User: The target is a transketolase C-terminal domain-containing protein from Pseudomonadota.

Target sequence: MDVLSNRYANWPGEYDYKFELGKAKLLRNGKDVLVIASGFMTMRALEVADQLRADNVDVAVLHVPTIKPLDDATILAQVKRLDRVVVVAENHSVIGGLGEATASLLLRAGVAPTFRQIALPDAFLDAGALPTLHDRYGISTDAMARRIRSWL

Starting minibinder: GEVIFRLELDEAFGIDPDDDSYDFSLKIQQYDGPDPETANVIAKPLTIPVTRDGLKFIAIVDLSELKSKYLNILMVVNGQLLDIKEVTLN

Predicted starting complex, target first:
């Protein structure tokens, strides 16, 4: 796939991309809920969005790849776009994570949406990502969907 | 026909190029237009295996699996989304 692939680089079917750590990205629009997520919680948020669509709940998903630096501008723009329940979803302790960073940003900007968090308890130390542990702590896909429905 | 993605991760992502224990996959999310703020997702994401050499990856997708030229390419490691690349095919 090295030199020979480069000889065919002008095919319409070959594409070169470099992933660079960077800005927040909107993966899905939705009018009812904005989920701001990172890591594997972004992947679960996409599954939750599909599940809740069947219940006529439109869930937007914004992927935020870093807490330091935080993409203030993109987060603020998405929060201000529509009056939605804002849910921060992270596989991290509620202390020092994406939720606290986002809440601080919104407060400093004078923006006060309905704000909720889905995260691990501070005392939780997960030695492995077992699905039953995730359900007990409310971060499985089904548990997240139930929690989000309860906040509407 | 085939779409071949040649992908590279920046060192800043913290992936050890010599560590073989990672589970890498590519997910492809498809849209009915170029702007995620107005476009709709039009299918369940495809999961595509990757061939890895350090921080470089090859993913091959059969064109028959694609319903749109407007794609997001999601690099997933150990179930975690690292980053997204917006792509419009020719």
């Amino acid at each position: 796939m090295d030199v020979l692939s480069n000889r065919y680089a002008n095919w319409p079917g070959e594409y070169d991309y470099k992933f660079e750590l960077g800005k927040a990205k909107l993966l899905r629009n939705g009018k009812d809920v904005l989920v701001i997520a990172s890591g594997f919680m972004t992947m679960r948020a996409l599954e939750v969005a599909d599940q809740l669509r069947a219940d006529n709940v439109d869930v937007a998903v914004l992927h935020v790849p870093t807490i330091k630096p935080l993409d203030d501008a993109t987060i603020l723009a998405q929060v201000k776009r529509l009056d939605r329940v804002v849910v921060v979803a992270e596989n991290h302790s509620v202390i020092g994570g994406l939720g606290e960073a986002t809440a601080s940003l919104l407060l400093r900007a004078g923006v006060a949406p309905t704000f909720r968090q889905i995260a691990l308890p501070d005392a939780f130390l997960d030695a492995g990502a077992l699905p039953t542990l995730h359900d007990r702590y409310g971060i499985s896909t089904d548990a997240m969907a139930r929690r989000i429905r309860s906040w509407l | 026909g085939e779409v071949i993605f040649r992908l590279e991760l920046d060192e800043a992502f913290g992936i050890d190029p010599d560590d073989d224990s990672y589970d890498f996959s590519l997910k492809i999310q498809q849209y009915d237009g170029p702007d995620p703020e107005t476009a709709n997702v039009i299918a369940k994401p495809l999961t595509i295996p990757v061939t890895r050499d350090g921080l470089k990856f090859i993913a091959i997708v059969d064109l028959s699996e694609l319903k749109s030229k407007y794609l997001n390419i999601l690099m997933v490691v150990n179930g975690q989304l690292l980053d997204i690349k917006e792509v419009t095919l020719n």

Advisor: Every structure and effect described here comes from computational prediction, not measurement.

User: The first round is L81N. In the binder's seventh strand, Leu81 lies against target Thr42, Met43 and His63 and shares a backbone hydrogen bond with Gly39. Assess whether the mutation damages binding.

Advisor: It does; predicted binding suffers badly, and no reliable bound arrangement emerges. Polar asparagine probably cannot replace leucine's hydrophobic packing. The starting design remains the template.

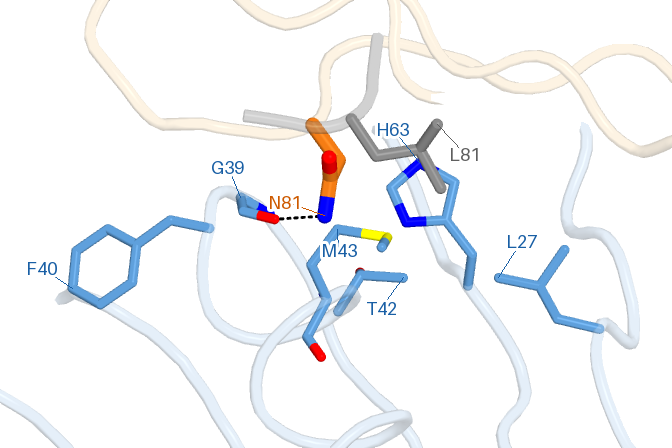
L81N near target Gly39, Thr42, Met43 and His63, with the old side chain gray, the new one orange and target residues blue. In every panel, a dashed line is a polar contact in that particular model; a bond that most other predictions lack is treated as absent in the text.

User: Binder Glu2, in the first strand, grazes target Gly13, while binder Leu74, in the sixth, rests on target Met43. Is E2V/L74V a help, a hindrance or neither?

Advisor: A major hindrance to predicted binding, so both are dropped. The binder can no longer be placed with confidence. Shortening Leu74 may loosen the hydrophobic packing, but either mutation could be responsible.

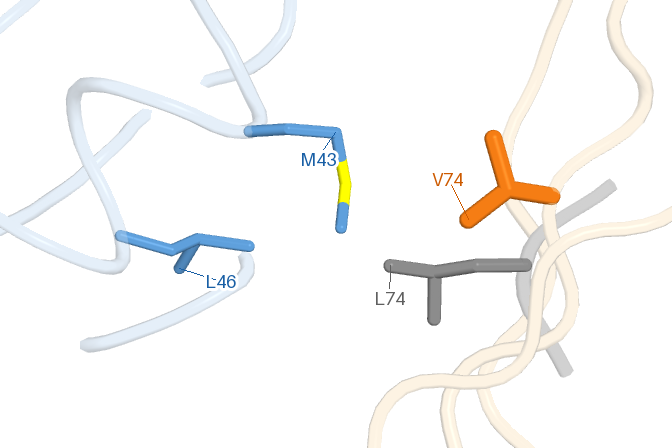
L74V beside target Met43 and Leu46.

User: In the binder's first strand, Ile4 touches target Trp11 and Glu14 and pairs with the backbone of Gly13 and Tyr15. Does I4Y compromise recognition?

Advisor: No, predicted recognition is essentially unaffected. The tyrosine meets target Tyr8 instead, perhaps offsetting the lost contacts. Neutral mutations like this stay out of the template.

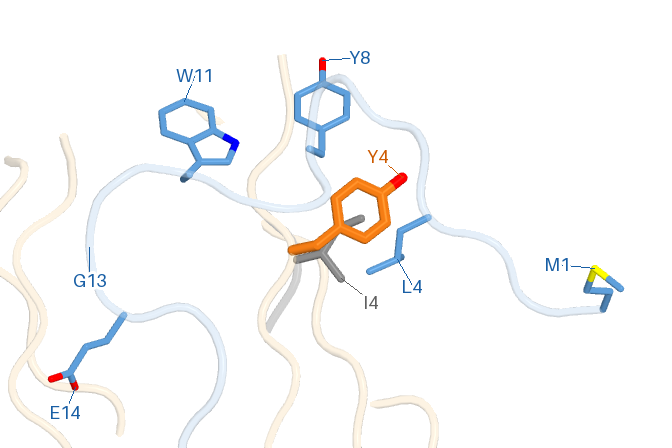
I4Y with target Tyr8, Trp11, Gly13 and Glu14.

User: Binder loop residue Asp10 forms a salt bridge with target Lys18 and a backbone hydrogen bond with Phe19. What's the outcome of D10V/L81S, which also replaces the leucine lying against target Met43?

Advisor: A large predicted reduction, with no dependable model of the complex. Losing the salt bridge may contribute, though the first round suggests a polar residue at binder position 81 could be enough.

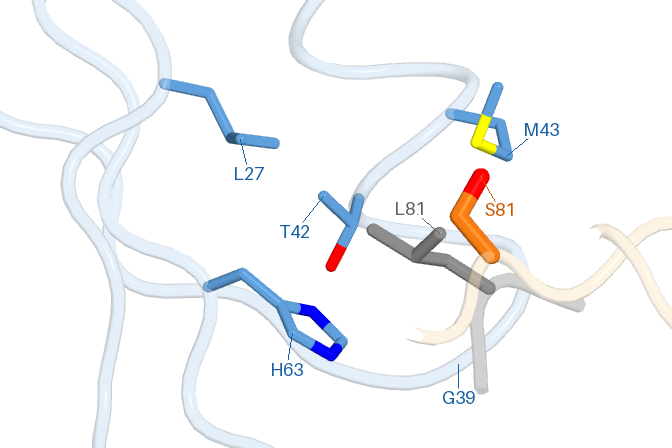
L81S laid onto the earlier design's pose, near target Thr42, Met43 and His63.

User: Arg6, in the binder's first strand, forms a salt bridge with target Glu14, touches Asp16 and pairs with the backbone of Tyr15 and Tyr17. Give me a call on R6Y: keep, cut or indifferent?

Advisor: Indifferent; computed binding is flat. Tyrosine retains the backbone pairing and lies against both acidic residues. That packing, with new contacts from binder Ala39 to target Asn29 and binder Leu63 to target Pro12, may compensate for the salt bridge.

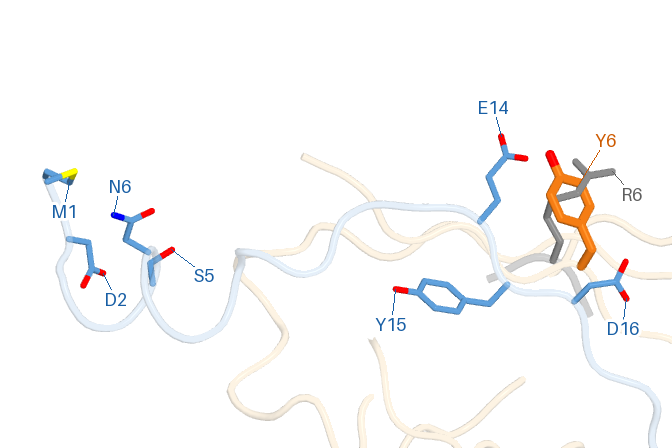
R6Y alongside target Glu14, Tyr15 and Asp16.

User: Lys27, in the binder's second strand, leans on target Met43. What would you expect K27A to do to binding strength?

Advisor: Probably nothing, according to the prediction. Alanine hardly reaches the methionine, while binder Ala39 gains a hydrogen bond to target Asn29. The lysine's contact seems dispensable.

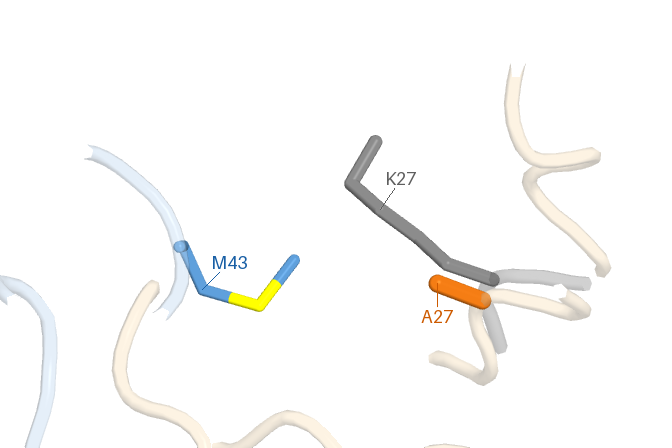
K27A next to target Met43.

User: Phe5, in the binder's first strand, sits against target Tyr15 and Tyr17. Assess whether F5N damages binding.

Advisor: It doesn't; predicted binding is stable, although the binder shifts. Asparagine only brushes target Ala9, and binder Val3 and Ile4 lose contacts. Compensation may come from binder Val41 meeting target Arg28 and binder Glu86 forming a salt bridge with target Lys25.

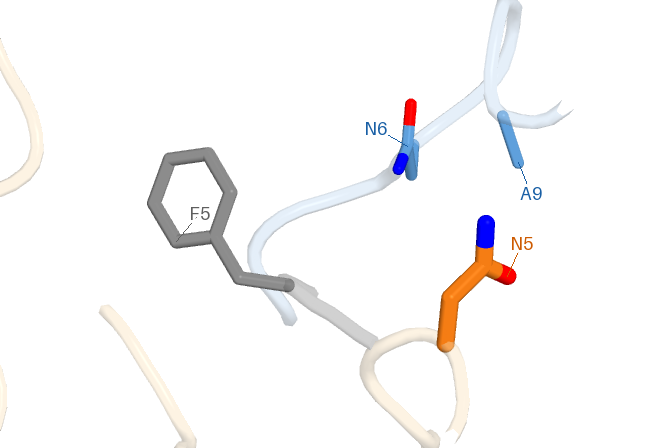
F5N near target Asn6 and Ala9, with the old binder laid onto the new pose.

User: Leu63 sits in a binder loop without consistent target contact. What's your verdict on L63A: help, hindrance or neither?

Advisor: A help to predicted binding, and it enters the template. Alanine nestles against target Tyr8 and Pro12, while binder Asn90 gains contact with target Asn10 and hydrogen bonds to Trp11 and Tyr15. The smaller side chain may let the loop settle closer.

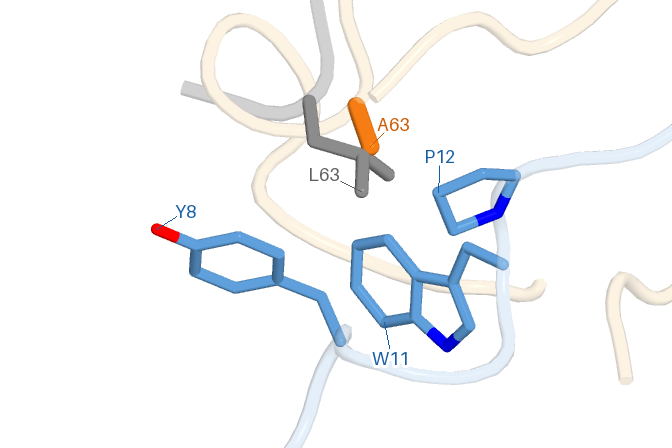
L63A with target Tyr8, Trp11 and Pro12.

User: Binder Gln29, in the second strand, hydrogen-bonds to the backbone of target Leu27, and the binder's terminal Asn90 engages target Asn10, Trp11 and Tyr15. Does Q29V/N90I compromise recognition?

Advisor: No, modelled recognition holds steady. Valine just skims target Leu27, and isoleucine keeps only a backbone hydrogen bond to target Tyr15. New packing by binder Asn72 and Ile73 on target Leu27 and Phe19, respectively, may balance the losses.

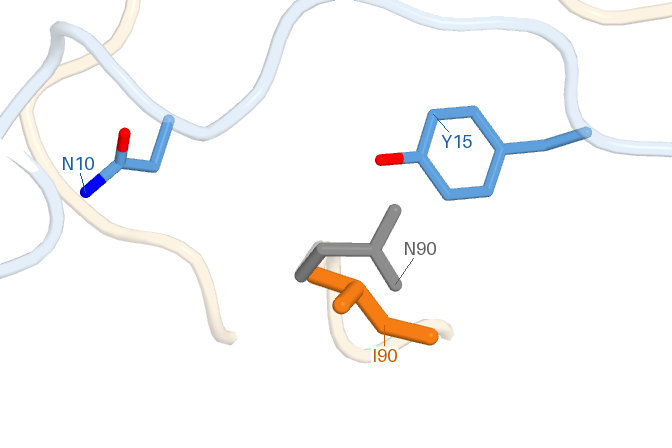
N90I beside target Asn10 and Tyr15.

User: What's the outcome of N90F, replacing that same hydrogen-bonding asparagine on its own?

Advisor: A reduction in predicted binding. Again only the backbone bond to target Tyr15 survives. Isoleucine loses the same contacts without a net penalty, so the ring's bulk may matter, or the paired variant may benefit from its gains elsewhere.

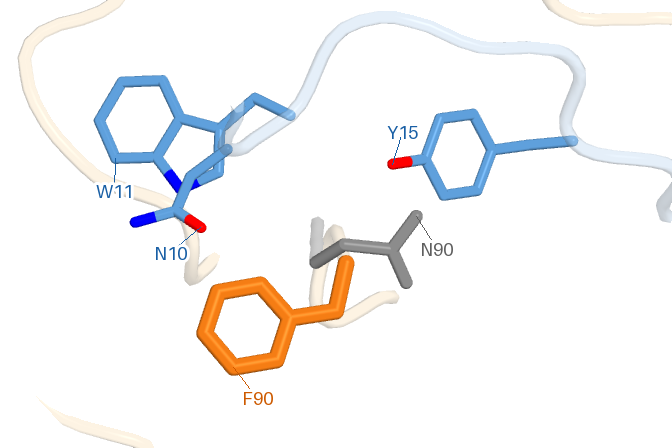
N90F near target Asn10, Trp11 and Tyr15.

User: In the template's seventh strand, Asp83 touches target Phe19, hydrogen-bonds to the Glu20 backbone and forms a salt bridge with Lys25. Your call on D83V: keep, cut or indifferent?

Advisor: Indifferent; predicted binding is level. Valine gives up the polar interactions but still touches target Phe19, now joined by binder Ile73. Hydrophobic contact may make up the difference.

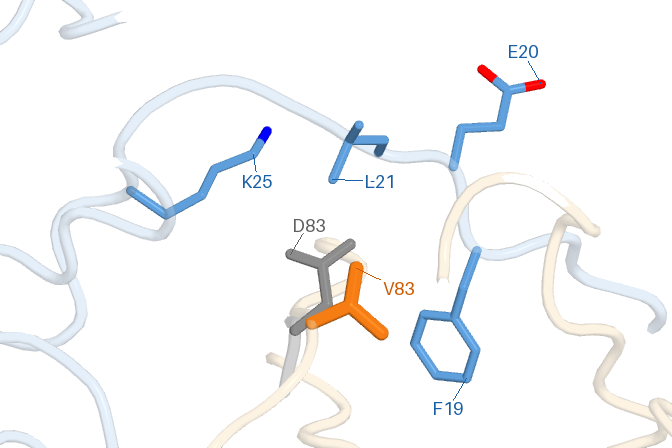
D83V among target Phe19, Glu20 and Lys25.

User: Binder loop residue Glu37 rests on target Leu26 and hydrogen-bonds to Asn29 and Gln78. What would you expect from E37Q?

Advisor: Probably no change in binding, as modelled. The similarly shaped glutamine preserves those contacts and adds packing and a hydrogen bond with target Arg81, so the negative charge appears unnecessary.

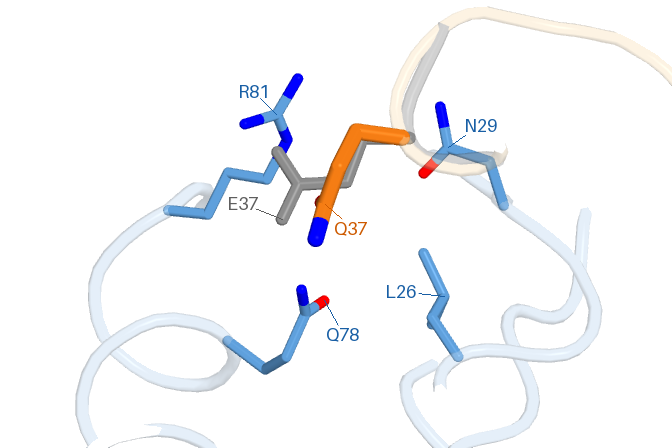
E37Q with target Leu26, Asn29, Gln78 and Arg81.

User: Binder Arg6 still has its salt bridge to target Glu14. Assess whether R6D damages binding.

Advisor: It does; predicted binding suffers. Backbone pairing persists, but aspartate puts a negative charge beside target Glu14, and binder Gln29 and Asn90 lose hydrogen bonds. Since uncharged tyrosine is tolerated, repulsion is a likelier cause than the missing salt bridge.

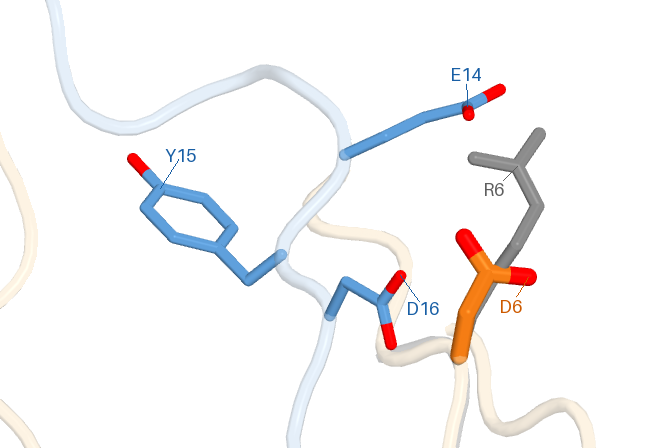
R6D alongside target Glu14, Tyr15 and Asp16.

User: Ile84, in the binder's seventh strand, contacts target Lys25, Leu27 and His63, and its backbone hydrogen-bonds to that lysine. Is I84V a help, a hindrance or neither?

Advisor: A predicted help, so it joins L63A in the template. Valine retains everything except the contact with target His63. A smaller branched side chain may fit more comfortably, though the contacts alone don't explain the gain.

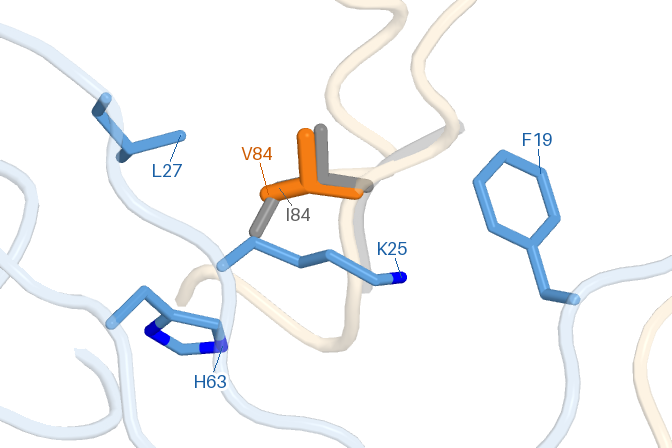
I84V near target Lys25, Leu27 and His63.

User: Val41, in a binder loop, makes only glancing contact with target Leu27 and Arg28. Does V41R compromise recognition?

Advisor: Yes, predicted recognition is severely compromised. Arginine forms a salt bridge with target Asp50 but brings its positive charge close to target Arg28. Binder Tyr31, Ala39 and Asn90 also lose contacts, suggesting that repulsion and disruption outweigh the new bridge.

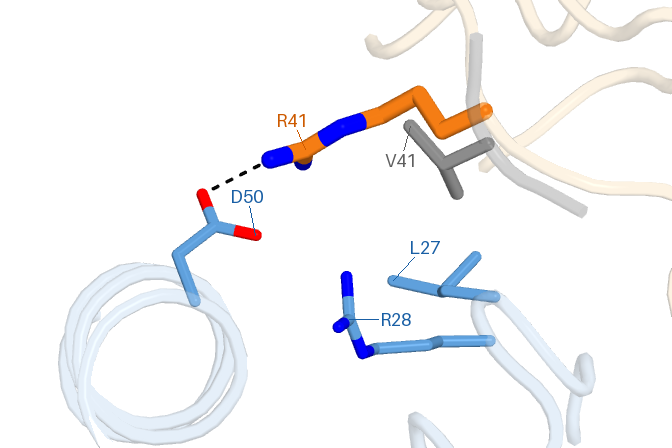
V41R with target Leu27, Arg28 and Asp50.

User: Ile73, in the binder's sixth strand, scarcely reaches target Phe19. What's the outcome of I73L?

Advisor: No meaningful shift in predicted binding, so the template stands. Leucine settles against target Tyr17, while binder Asn90 loses a hydrogen bond to target Tyr15, possibly an even trade.

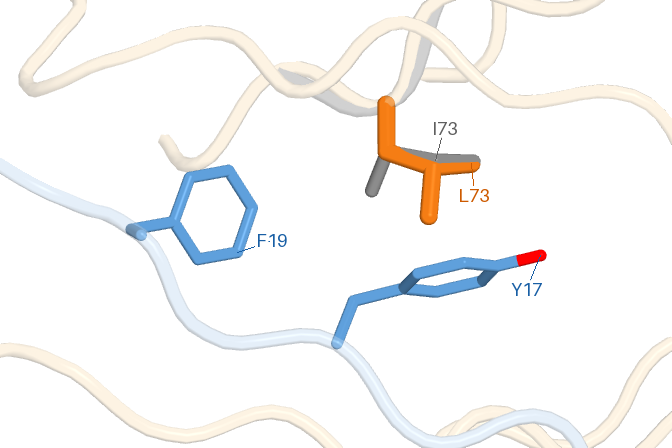
I73L beside target Tyr17 and Phe19.

User: Binder Lys27 still leans on target Met43. Keep, cut or indifferent for K27L?

Advisor: Indifferent; computed binding is flat. Like alanine, leucine only grazes the methionine, reinforcing the impression that this position contributes little.

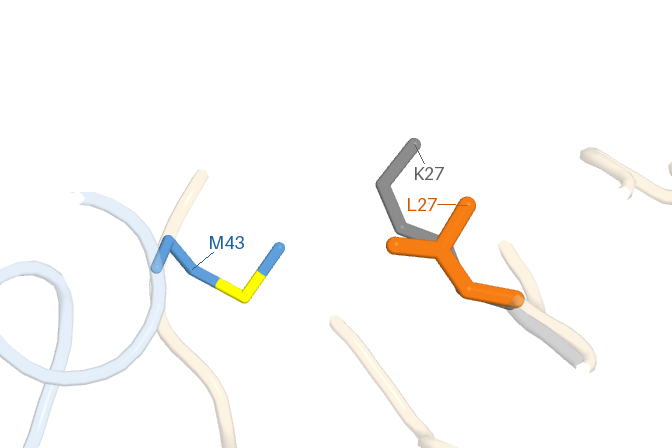
K27L next to target Met43.

User: Binder Gln29 now only brushes target Leu27 and Leu46, as binder Ile73 does target Phe19. What would you expect Q29M/I73L to do to binding?

Advisor: Probably strengthen it, the prediction says, and both are carried forward. Binder Met29 packs against target Leu27 and Leu46, and binder Leu73 against target Tyr17. Binder Leu74 and Val84 also reach target Leu27 and His63, respectively. Because I73L alone is neutral, the flexible, nonpolar methionine likely drives the gain, though it may need its partner.

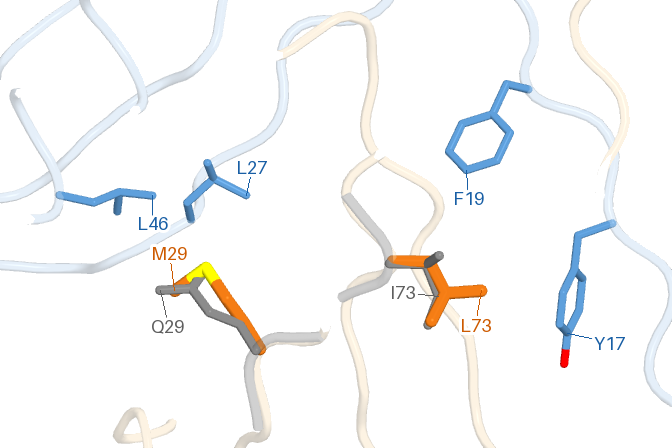
Q29M/I73L with target Tyr17, Phe19, Leu27 and Leu46.

User: Which design ranks best overall?

Advisor: The one carrying Q29M/L63A/I73L/I84V, which is predicted to bind far better than the start and has a confidently modelled interface.

Final sequence: GEVIFRLELDEAFGIDPDDDSYDFSLKIMQYDGPDPETANVIAKPLTIPVTRDGLKFIAIVDASELKSKYLNLLMVVNGQLLDVKEVTLN

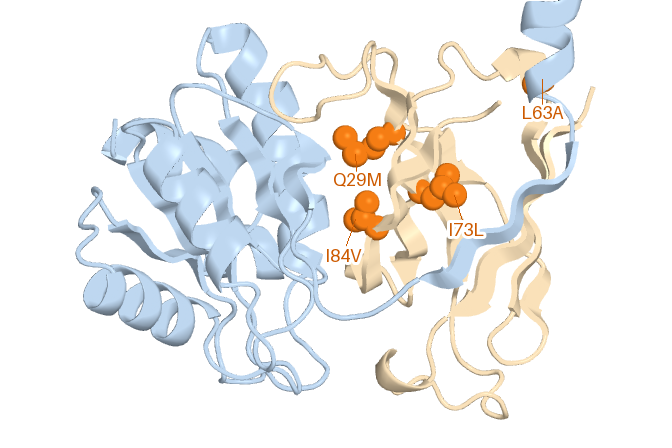
The whole final complex, with the target pale blue, the binder pale orange and side chains that differ from the start as orange spheres.

User: What does this target want from a binder?

Advisor: The predictions favor a first strand that pairs with the target backbone from Gly13 to Phe19, with nonpolar side chains covering target Tyr15, Tyr17 and Phe19. They also favor hydrophobic packing around target Leu27, Met43, Leu46 and His63. Binder Leu81 appears central there, supported by Met29, a compact Val84 and possibly Leu74. A small alanine at binder position 63 suits the surface by target Pro12.

Binder positions 4, 5, 27, 37, 73 and 83 tolerate the substitutions tried, while position 6 accepts arginine or tyrosine. The predictions argue against a small polar residue at binder position 81, phenylalanine at 90, and like charges brought together, whether aspartate at 6 beside target Glu14 or arginine at 41 beside target Arg28.